Tuning an antibody against a bacterial fasciclin domain

The target is a fasciclin domain-containing protein from Thiorhodococcus minor, possibly just one domain of it. The site combines hydrophobic helix and strand surfaces with an exposed aspartate and a lysine-bearing loop.

Target: MDERLKGKGPYTIFVPLDSAFDQLSEAQRQRLMENDEAMSKLISRHIVSGRIGMTDLMQMDEVETIDGNAVALASGPGPNLRYGGSEVVKGNLAAGNGIVHVVDRVLM

Starting antibody Fv: VH: QVQLVQSGAEVKKPGSSVKVSCKASGGSRINRIISWVRQAPGQGLEWMGGILPIVGTANYAQKFQGRVTITADESTSTAYMELSSLRSEDTAVYYCARIRLEYFALPFWGQGTLVTVSS VL: DIVMTQSPDSLAVSLGERATINCKSSQSLKGPYGKGYYLAWYQQKPGQPPKLLIYWDSKRHSGVPDRFSGSGSGTDFTLTISSLQAEDVAVYYCQQALSDKYTFGQGTKVEIK

In silico complex, binder last:
Amino acid sequence: MDERLKGKGPYTIFVPLDSAFDQLSEAQRQRLMENDEAMSKLISRHIVSGRIGMTDLMQMDEVETIDGNAVALASGPGPNLRYGGSEVVKGNLAAGNGIVHVVDRVLM
Amino acid sequence: QVQLVQSGAEVKKPGSSVKVSCKASGGSRINRIISWVRQAPGQGLEWMGGILPIVGTANYAQKFQGRVTITADESTSTAYMELSSLRSEDTAVYYCARIRLEYFALPFWGQGTLVTVSS
Amino acid sequence: DIVMTQSPDSLAVSLGERATINCKSSQSLKGPYGKGYYLAWYQQKPGQPPKLLIYWDSKRHSGVPDRFSGSGSGTDFTLTISSLQAEDVAVYYCQQALSDKYTFGQGTKVEIK
């Protein structure tokens, strides 16, 4: 997975809080700990090609993650951009030429 | 549990480069964001930059832009900070630290790596 | 960059007395969504890495004694040690995380008078 990402940026990365992992079952957490392929798929579901800031995300209905899945975007009043059922709690963190958005749930 | 272990002390000559490693274990890989912070003798803390290892993207403090390179090797869970064109003013302890995003603060620190630049 | 300025640079306080450290930022540390303030306090003893004391300007990190408290708003923040103990001799730093380029105050050395 990491080798596939090298030299292919920029990326937009949706990074879950540590507490977001508390929402996973024990079996899910164990599988992620023991299975590199499962972990790589999870990571890929949080990465989108291109540098997509919050302003742009709020105008979109969905984005495609690098694993090929479409993730729905829903905007509402205030800071409530939802990314696949998670809330963006802080957006637009610089990450080289890319961008990080912090979310409150793991996107399974 | 989160743990950060750094490489050992180094003595360098002016004009050379140093590369310090930080092996980061525990916690989630997807939110593993590693900062580098230095401290010259008797001086304060100075943030140098940070990296998200899963994608290898780094951000740098303006003061160090062009002299510092921060990288990561996910296969070994190790982040690196390389500082080039060393000067005597670069003599410092170099720390890696990991953010906890709920806090937007740095509760996890490596033990520090002393880099001495002398002729 | 957001400049963090601490005062005083050093402070001598008798055992059991109150120590007060101030930190001022060059701009408000309130986040864009109206949430709390992105301000943390650290304690550092010689030869050790910094230790997180306070995050979100006033929330005490686990294991930090009750005598440590933080307060403030906007650009002005305070760390208070209500009854100084011998083990509290250290240098204290404030740090902002509002921007993606963190900055620290210059530090305040606390000593026993």

Numbering runs sequentially along each chain. Antibody residues carry a VH or VL label, and the others belong to the target. All structures and effects here are computed by comparing predicted interfaces, not measured. Each mutant is compared with the parent sequence, the best design so far.

What happens with VH I30V and L101V together? In CDR-H1, VH Ile30 nestles among Pro16, Phe21, Ile43 and His46, while VH Leu101 in CDR-H3 rests on Val102. The mutant comes out far behind in the prediction. The pose shifts, and VH Val30 reaches only Ile43, though VH Val101 still meets Val102. Shorter side chains probably fill the site less well, but either mutation could be responsible.

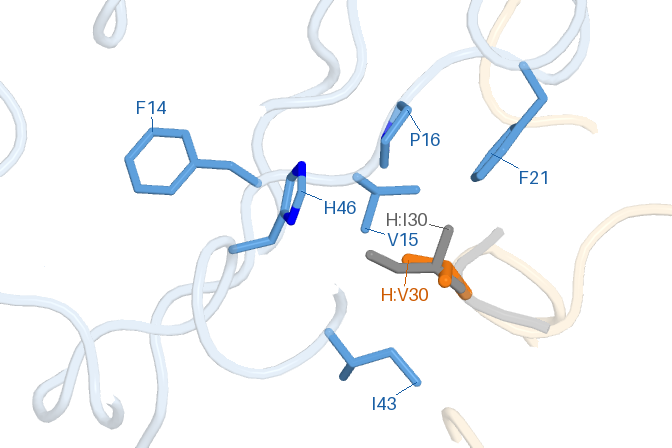
VH I30V near Pro16, Phe21, Ile43 and His46, with the old side chain gray, the new one orange and target residues blue. Each close-up shows one of several predicted models, with close polar atoms joined by dashes; only those that persist from model to model count as bonds in the text.

How about VH A58T? In CDR-H2, VH Ala58 makes a backbone-to-backbone hydrogen bond with Gly96. The prediction is essentially unchanged, so the parent sequence stays. Threonine keeps the bond, which needs no particular side chain.

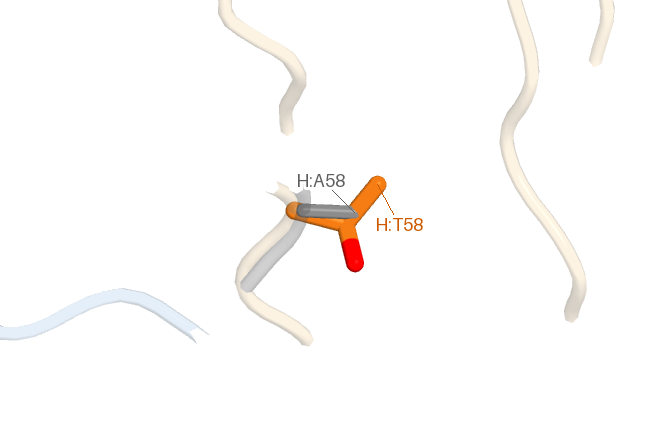
VH A58T, with no target residue close enough to be drawn.

What does VH I30L do where isoleucine meets Pro16, Phe21, Ile43 and His46? This one comes out level. Leucine touches the same residues, suggesting that hydrophobic bulk matters more here than the position of the branch.

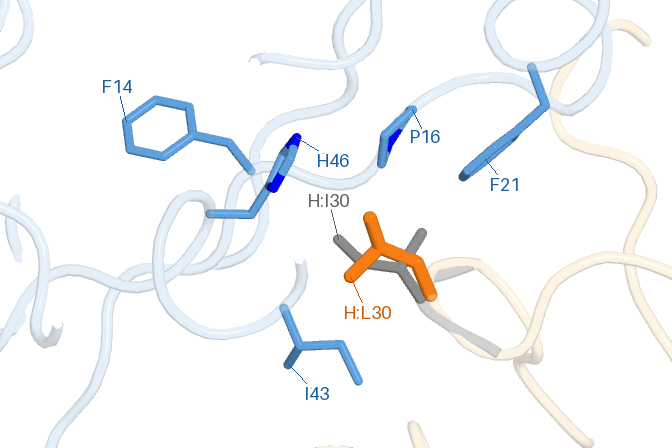
VH I30L among Pro16, Phe21, Ile43 and His46.

How do VH R100N and L101W fare? VH Arg100 only grazes Asp18, and VH Leu101 leans on Val102. The pair falls behind in the prediction. Tryptophan additionally reaches Val15, Leu17 and Leu93 and bonds to Asp18 through its backbone, but VH Asn31 loses its hydrogen bond to Asp18. The big ring may disturb its neighbors, or removing a positive charge near Asp18 may be the cost.

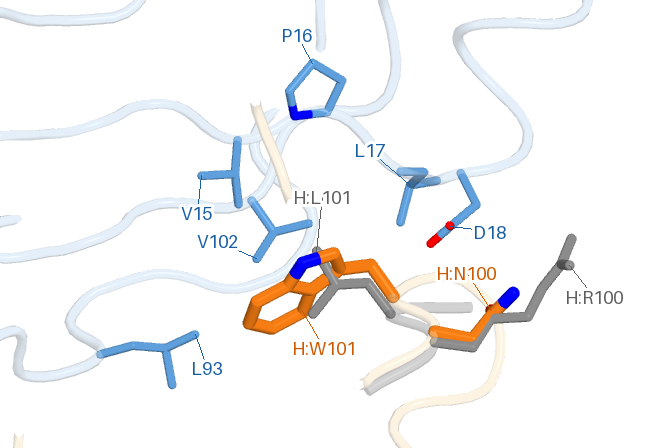
VH R100N and L101W near Val15, Leu17, Asp18, Leu93 and Val102.

What of VH R29F, at an arginine that just brushes Asp2, Met39 and Ile43? The prediction puts it far behind. The mutant has no reliable modelled placement on the target, and the arginine's faint contacts do not explain why. It may help shape CDR-H1.

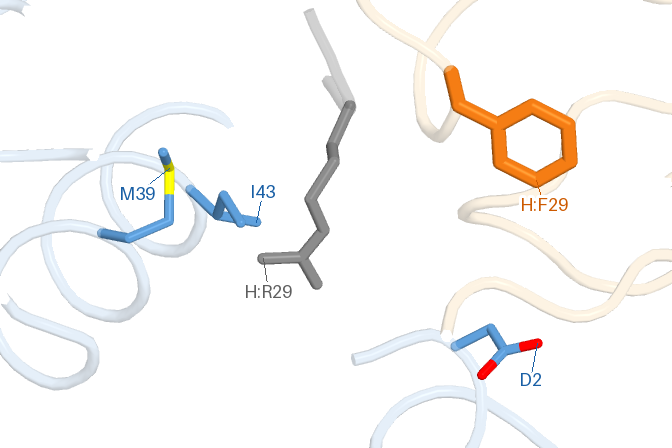
VH R29F with Asp2, Met39 and Ile43.

What if VH I30T is combined with N31Y? VH Ile30 fills the patch around Phe21, and VH Asn31 hydrogen-bonds to Asp18 and the Pro16 backbone. This mutant trails by a wide margin in the prediction. Threonine retains only Phe21, while tyrosine spreads from Ile13 to His46 and bonds to the Ile43 backbone, giving up the asparagine's bonds. The ring apparently cannot make up for what the two original residues supplied.

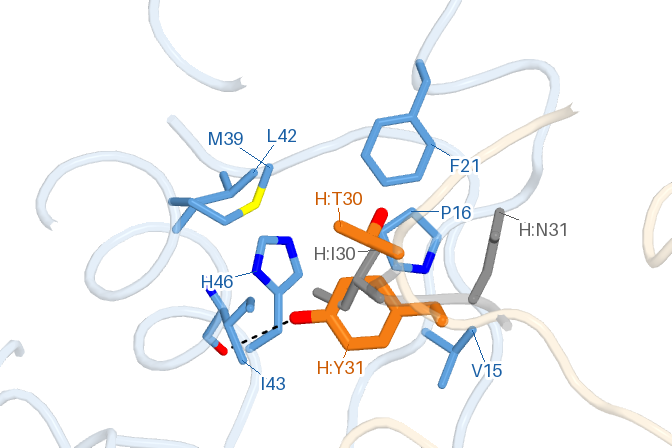
VH I30T and N31Y near Val15, Pro16, Phe21, Ile43 and His46.

How does VH R100K do alongside VL L98N? VH Arg100 skims Asp18, and VL Leu98 in CDR-L3 bonds to Lys90 through its backbone. The mutant comes out ahead in the prediction and becomes the parent sequence. The lysine forms a salt bridge with Asp18, and the asparagine keeps the Lys90 bond, although VL Ala97 loses its own. The bridge is a plausible cause, but neither mutation is tested alone.

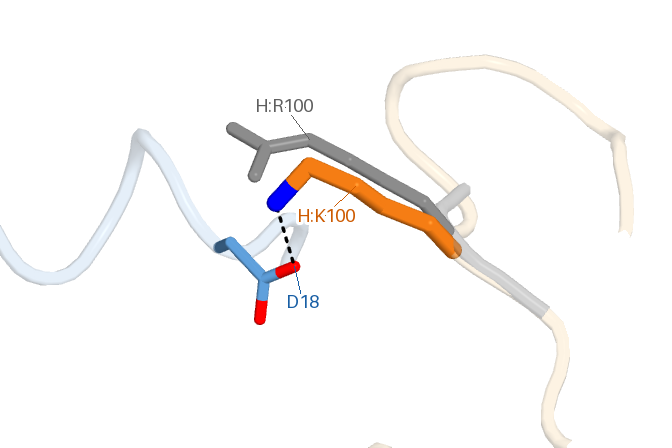
VH R100K beside Asp18.

What follows from VH T57R? In the new parent sequence, VH Thr57 hydrogen-bonds to the Ala95 backbone. Arginine comes out behind in the prediction. It loses that bond, touching Tyr11 and Ala95 and reaching the backbones of Leu5 and Lys8. Confining such a long, positively charged side chain may cost more than these contacts return.

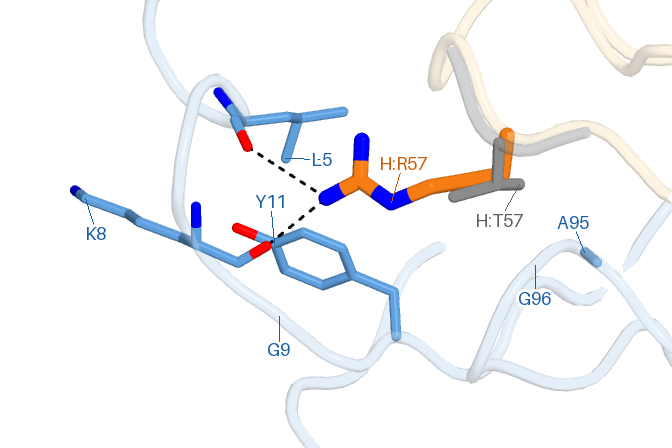
VH T57R near Leu5, Lys8, Tyr11 and Ala95.

What is the effect of VL Y38A, at a CDR-L1 tyrosine lying against Lys90? The mutant lands behind the parent sequence in the prediction. Alanine makes no lasting target contact, and VL Asp100 loses its bond to the Ala94 backbone. VL Tyr33 picks up Val89 and Lys90, but seemingly cannot replace the original ring's support of the lysine.

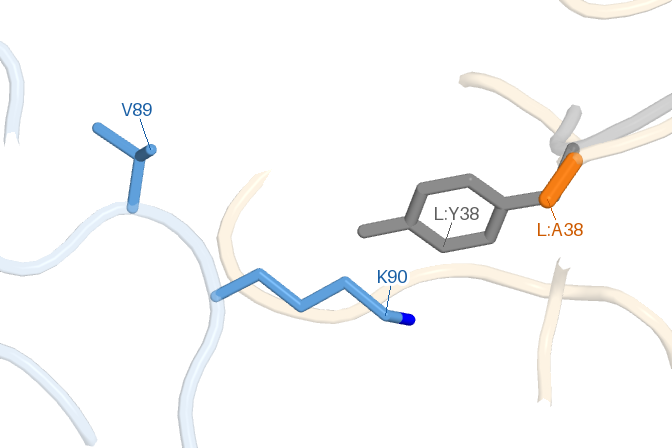
VL Y38A near Val89 and Lys90.

Where do VH S28A and T57I lead? VH Ser28 touches Phe21, and VH Thr57 bonds to the Ala95 backbone. Together they finish about even with the parent sequence, which is kept. Alanine still meets Phe21, and isoleucine settles against Gly98 and Val100. CDR-H2 gains bonds to Asn97 as VH Asn59 loses those to Ala94 and Gly96, perhaps an even trade.

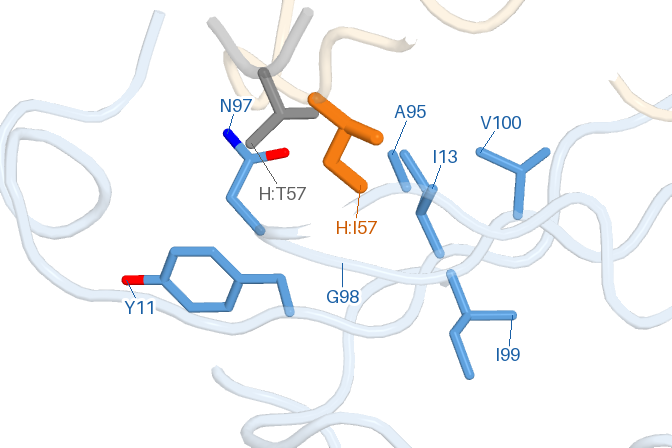
VH T57I near Ala95, Asn97, Gly98 and Val100.

What about VH E102D? VH Glu102 contacts Leu17 and hydrogen-bonds to the side chain and backbone of Ser19. Aspartate moves ahead in the prediction and is carried forward. It keeps those interactions and adds a bond to the Asp18 backbone, while VH Leu101 gains contacts with Leu17 and Asp18, and VH Phe104 with Val102. The shorter side chain probably lets CDR-H3 sit more snugly, outweighing the like charge of Asp18 nearby and the loss of the VH Lys100 salt bridge.

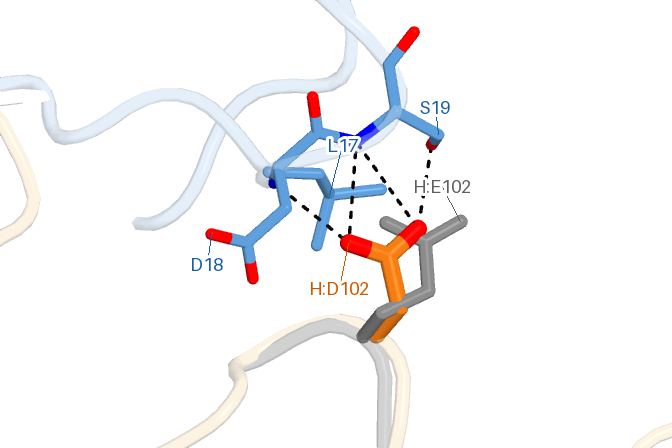
VH E102D beside Leu17, Asp18 and Ser19.

What comes of VH A58L with L101K? VH Ala58 pairs with the Gly96 backbone, and VH Leu101 now touches Leu17 and Val102 and bonds to Asp18 through its backbone. The mutant drops far behind in the prediction, with no dependable docking arrangement. A charge on that hydrophobic surface is a likely culprit, though the added bulk at VH 58 may contribute.

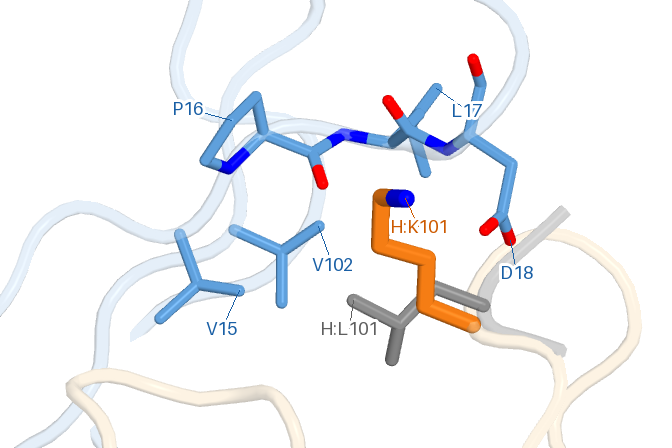
VH L101K laid onto the parent sequence's pose, near Val15, Leu17, Asp18 and Val102.

How does VH V55I compare, given that the valine contacts Leu5, Ile13 and Ile47? The prediction hardly moves, and valine stays. Isoleucine keeps only Ile13, so the other contacts may be dispensable.

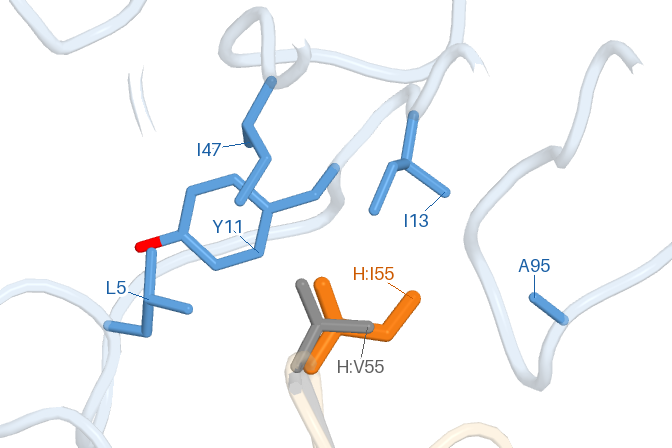
VH V55I near Leu5, Ile13 and Ile47.

And VH A58T on the current parent sequence, where the alanine still pairs with Gly96? Once again it is a tie. The backbone bond survives, and VH Thr57 gains one to the Asn97 backbone without evident benefit.

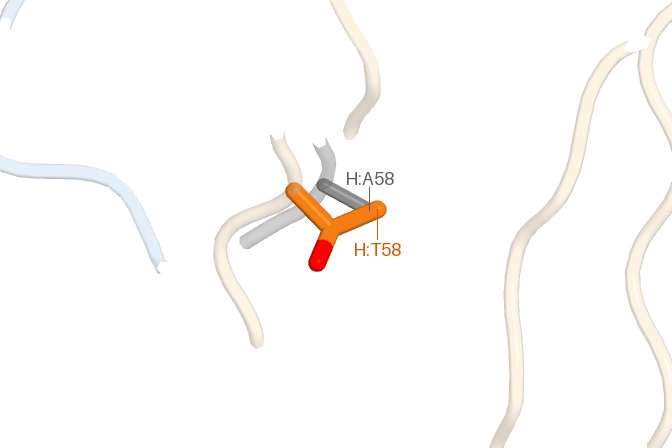
VH A58T, with no target residue near enough to show.

What does VL N98Y change, at a residue whose backbone bonds to Lys90? It draws level in the prediction and is not kept. Tyrosine preserves the bond, consistent with a position that works through its main chain.

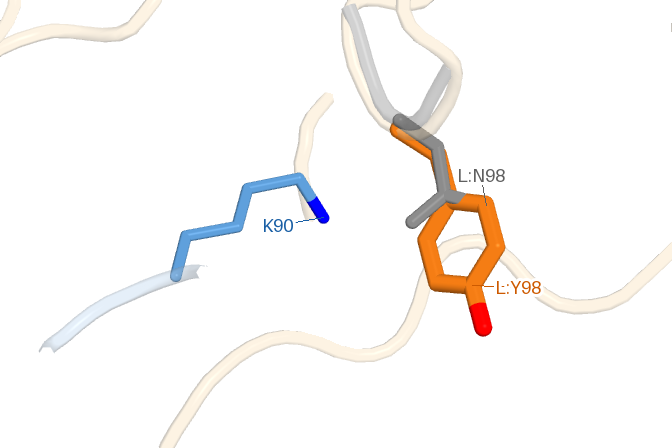
VL N98Y beside Lys90.

How does VH T57E turn out, with the threonine now resting against Ala95? The predicted result is about the same. Glutamate touches Ala95 too, so this position seems to accept varied chemistry, arginine being the exception among those tried.

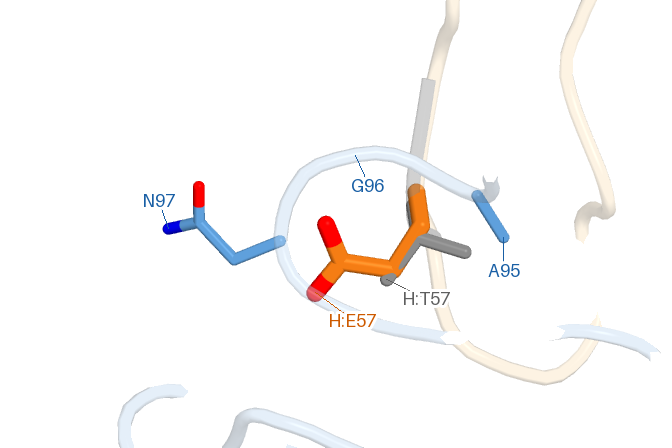
VH T57E near Ala95, Gly96 and Asn97.

The best design carries VH R100K, VH E102D and VL L98N. It comes out ahead of the start in the prediction, with a confidently modelled interface.

Final sequence: VH: QVQLVQSGAEVKKPGSSVKVSCKASGGSRINRIISWVRQAPGQGLEWMGGILPIVGTANYAQKFQGRVTITADESTSTAYMELSSLRSEDTAVYYCARIKLDYFALPFWGQGTLVTVSS VL: DIVMTQSPDSLAVSLGERATINCKSSQSLKGPYGKGYYLAWYQQKPGQPPKLLIYWDSKRHSGVPDRFSGSGSGTDFTLTISSLQAEDVAVYYCQQANSDKYTFGQGTKVEIK

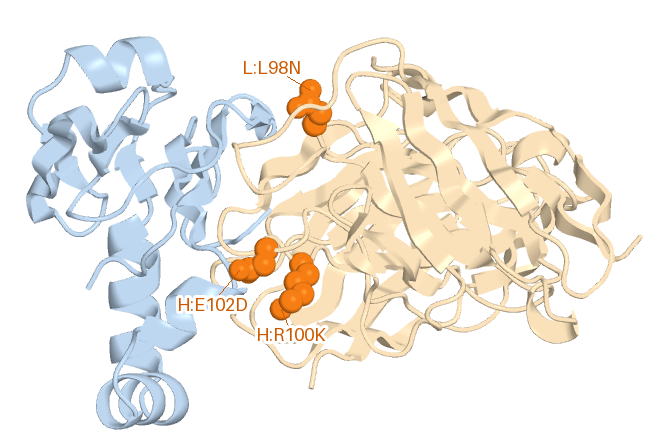
The final complex, with the target pale blue, the antibody pale orange and side chains that differ from the start as orange spheres.

The predictions favor isoleucine or leucine at VH 30 for the patch around Phe21 and Ile43, with VH Asn31 bonding to Pro16 and Asp18. In CDR-H3, they favor leucine at VH 101 against Leu17 and Val102, and a short aspartate at VH 102 to bond with Ser19 and the Asp18 backbone. VH Lys100 and VL Asn98 help as a pair, though the salt bridge does not persist. Lys90 appears to want the ring of VL Tyr38, while CDR-H2 supplies hydrophobic cover for Ile13 and a backbone bond to Gly96.

There is latitude at VH 55, VH 58 and VL 98, at least for the single mutations tried. The predictions argue against phenylalanine at VH 29, arginine at VH 57 and alanine at VL 38. Smaller residues at VH 30, tyrosine at VH 31 and valine, tryptophan or lysine at VH 101 also look best avoided, though each appears only in double mutants.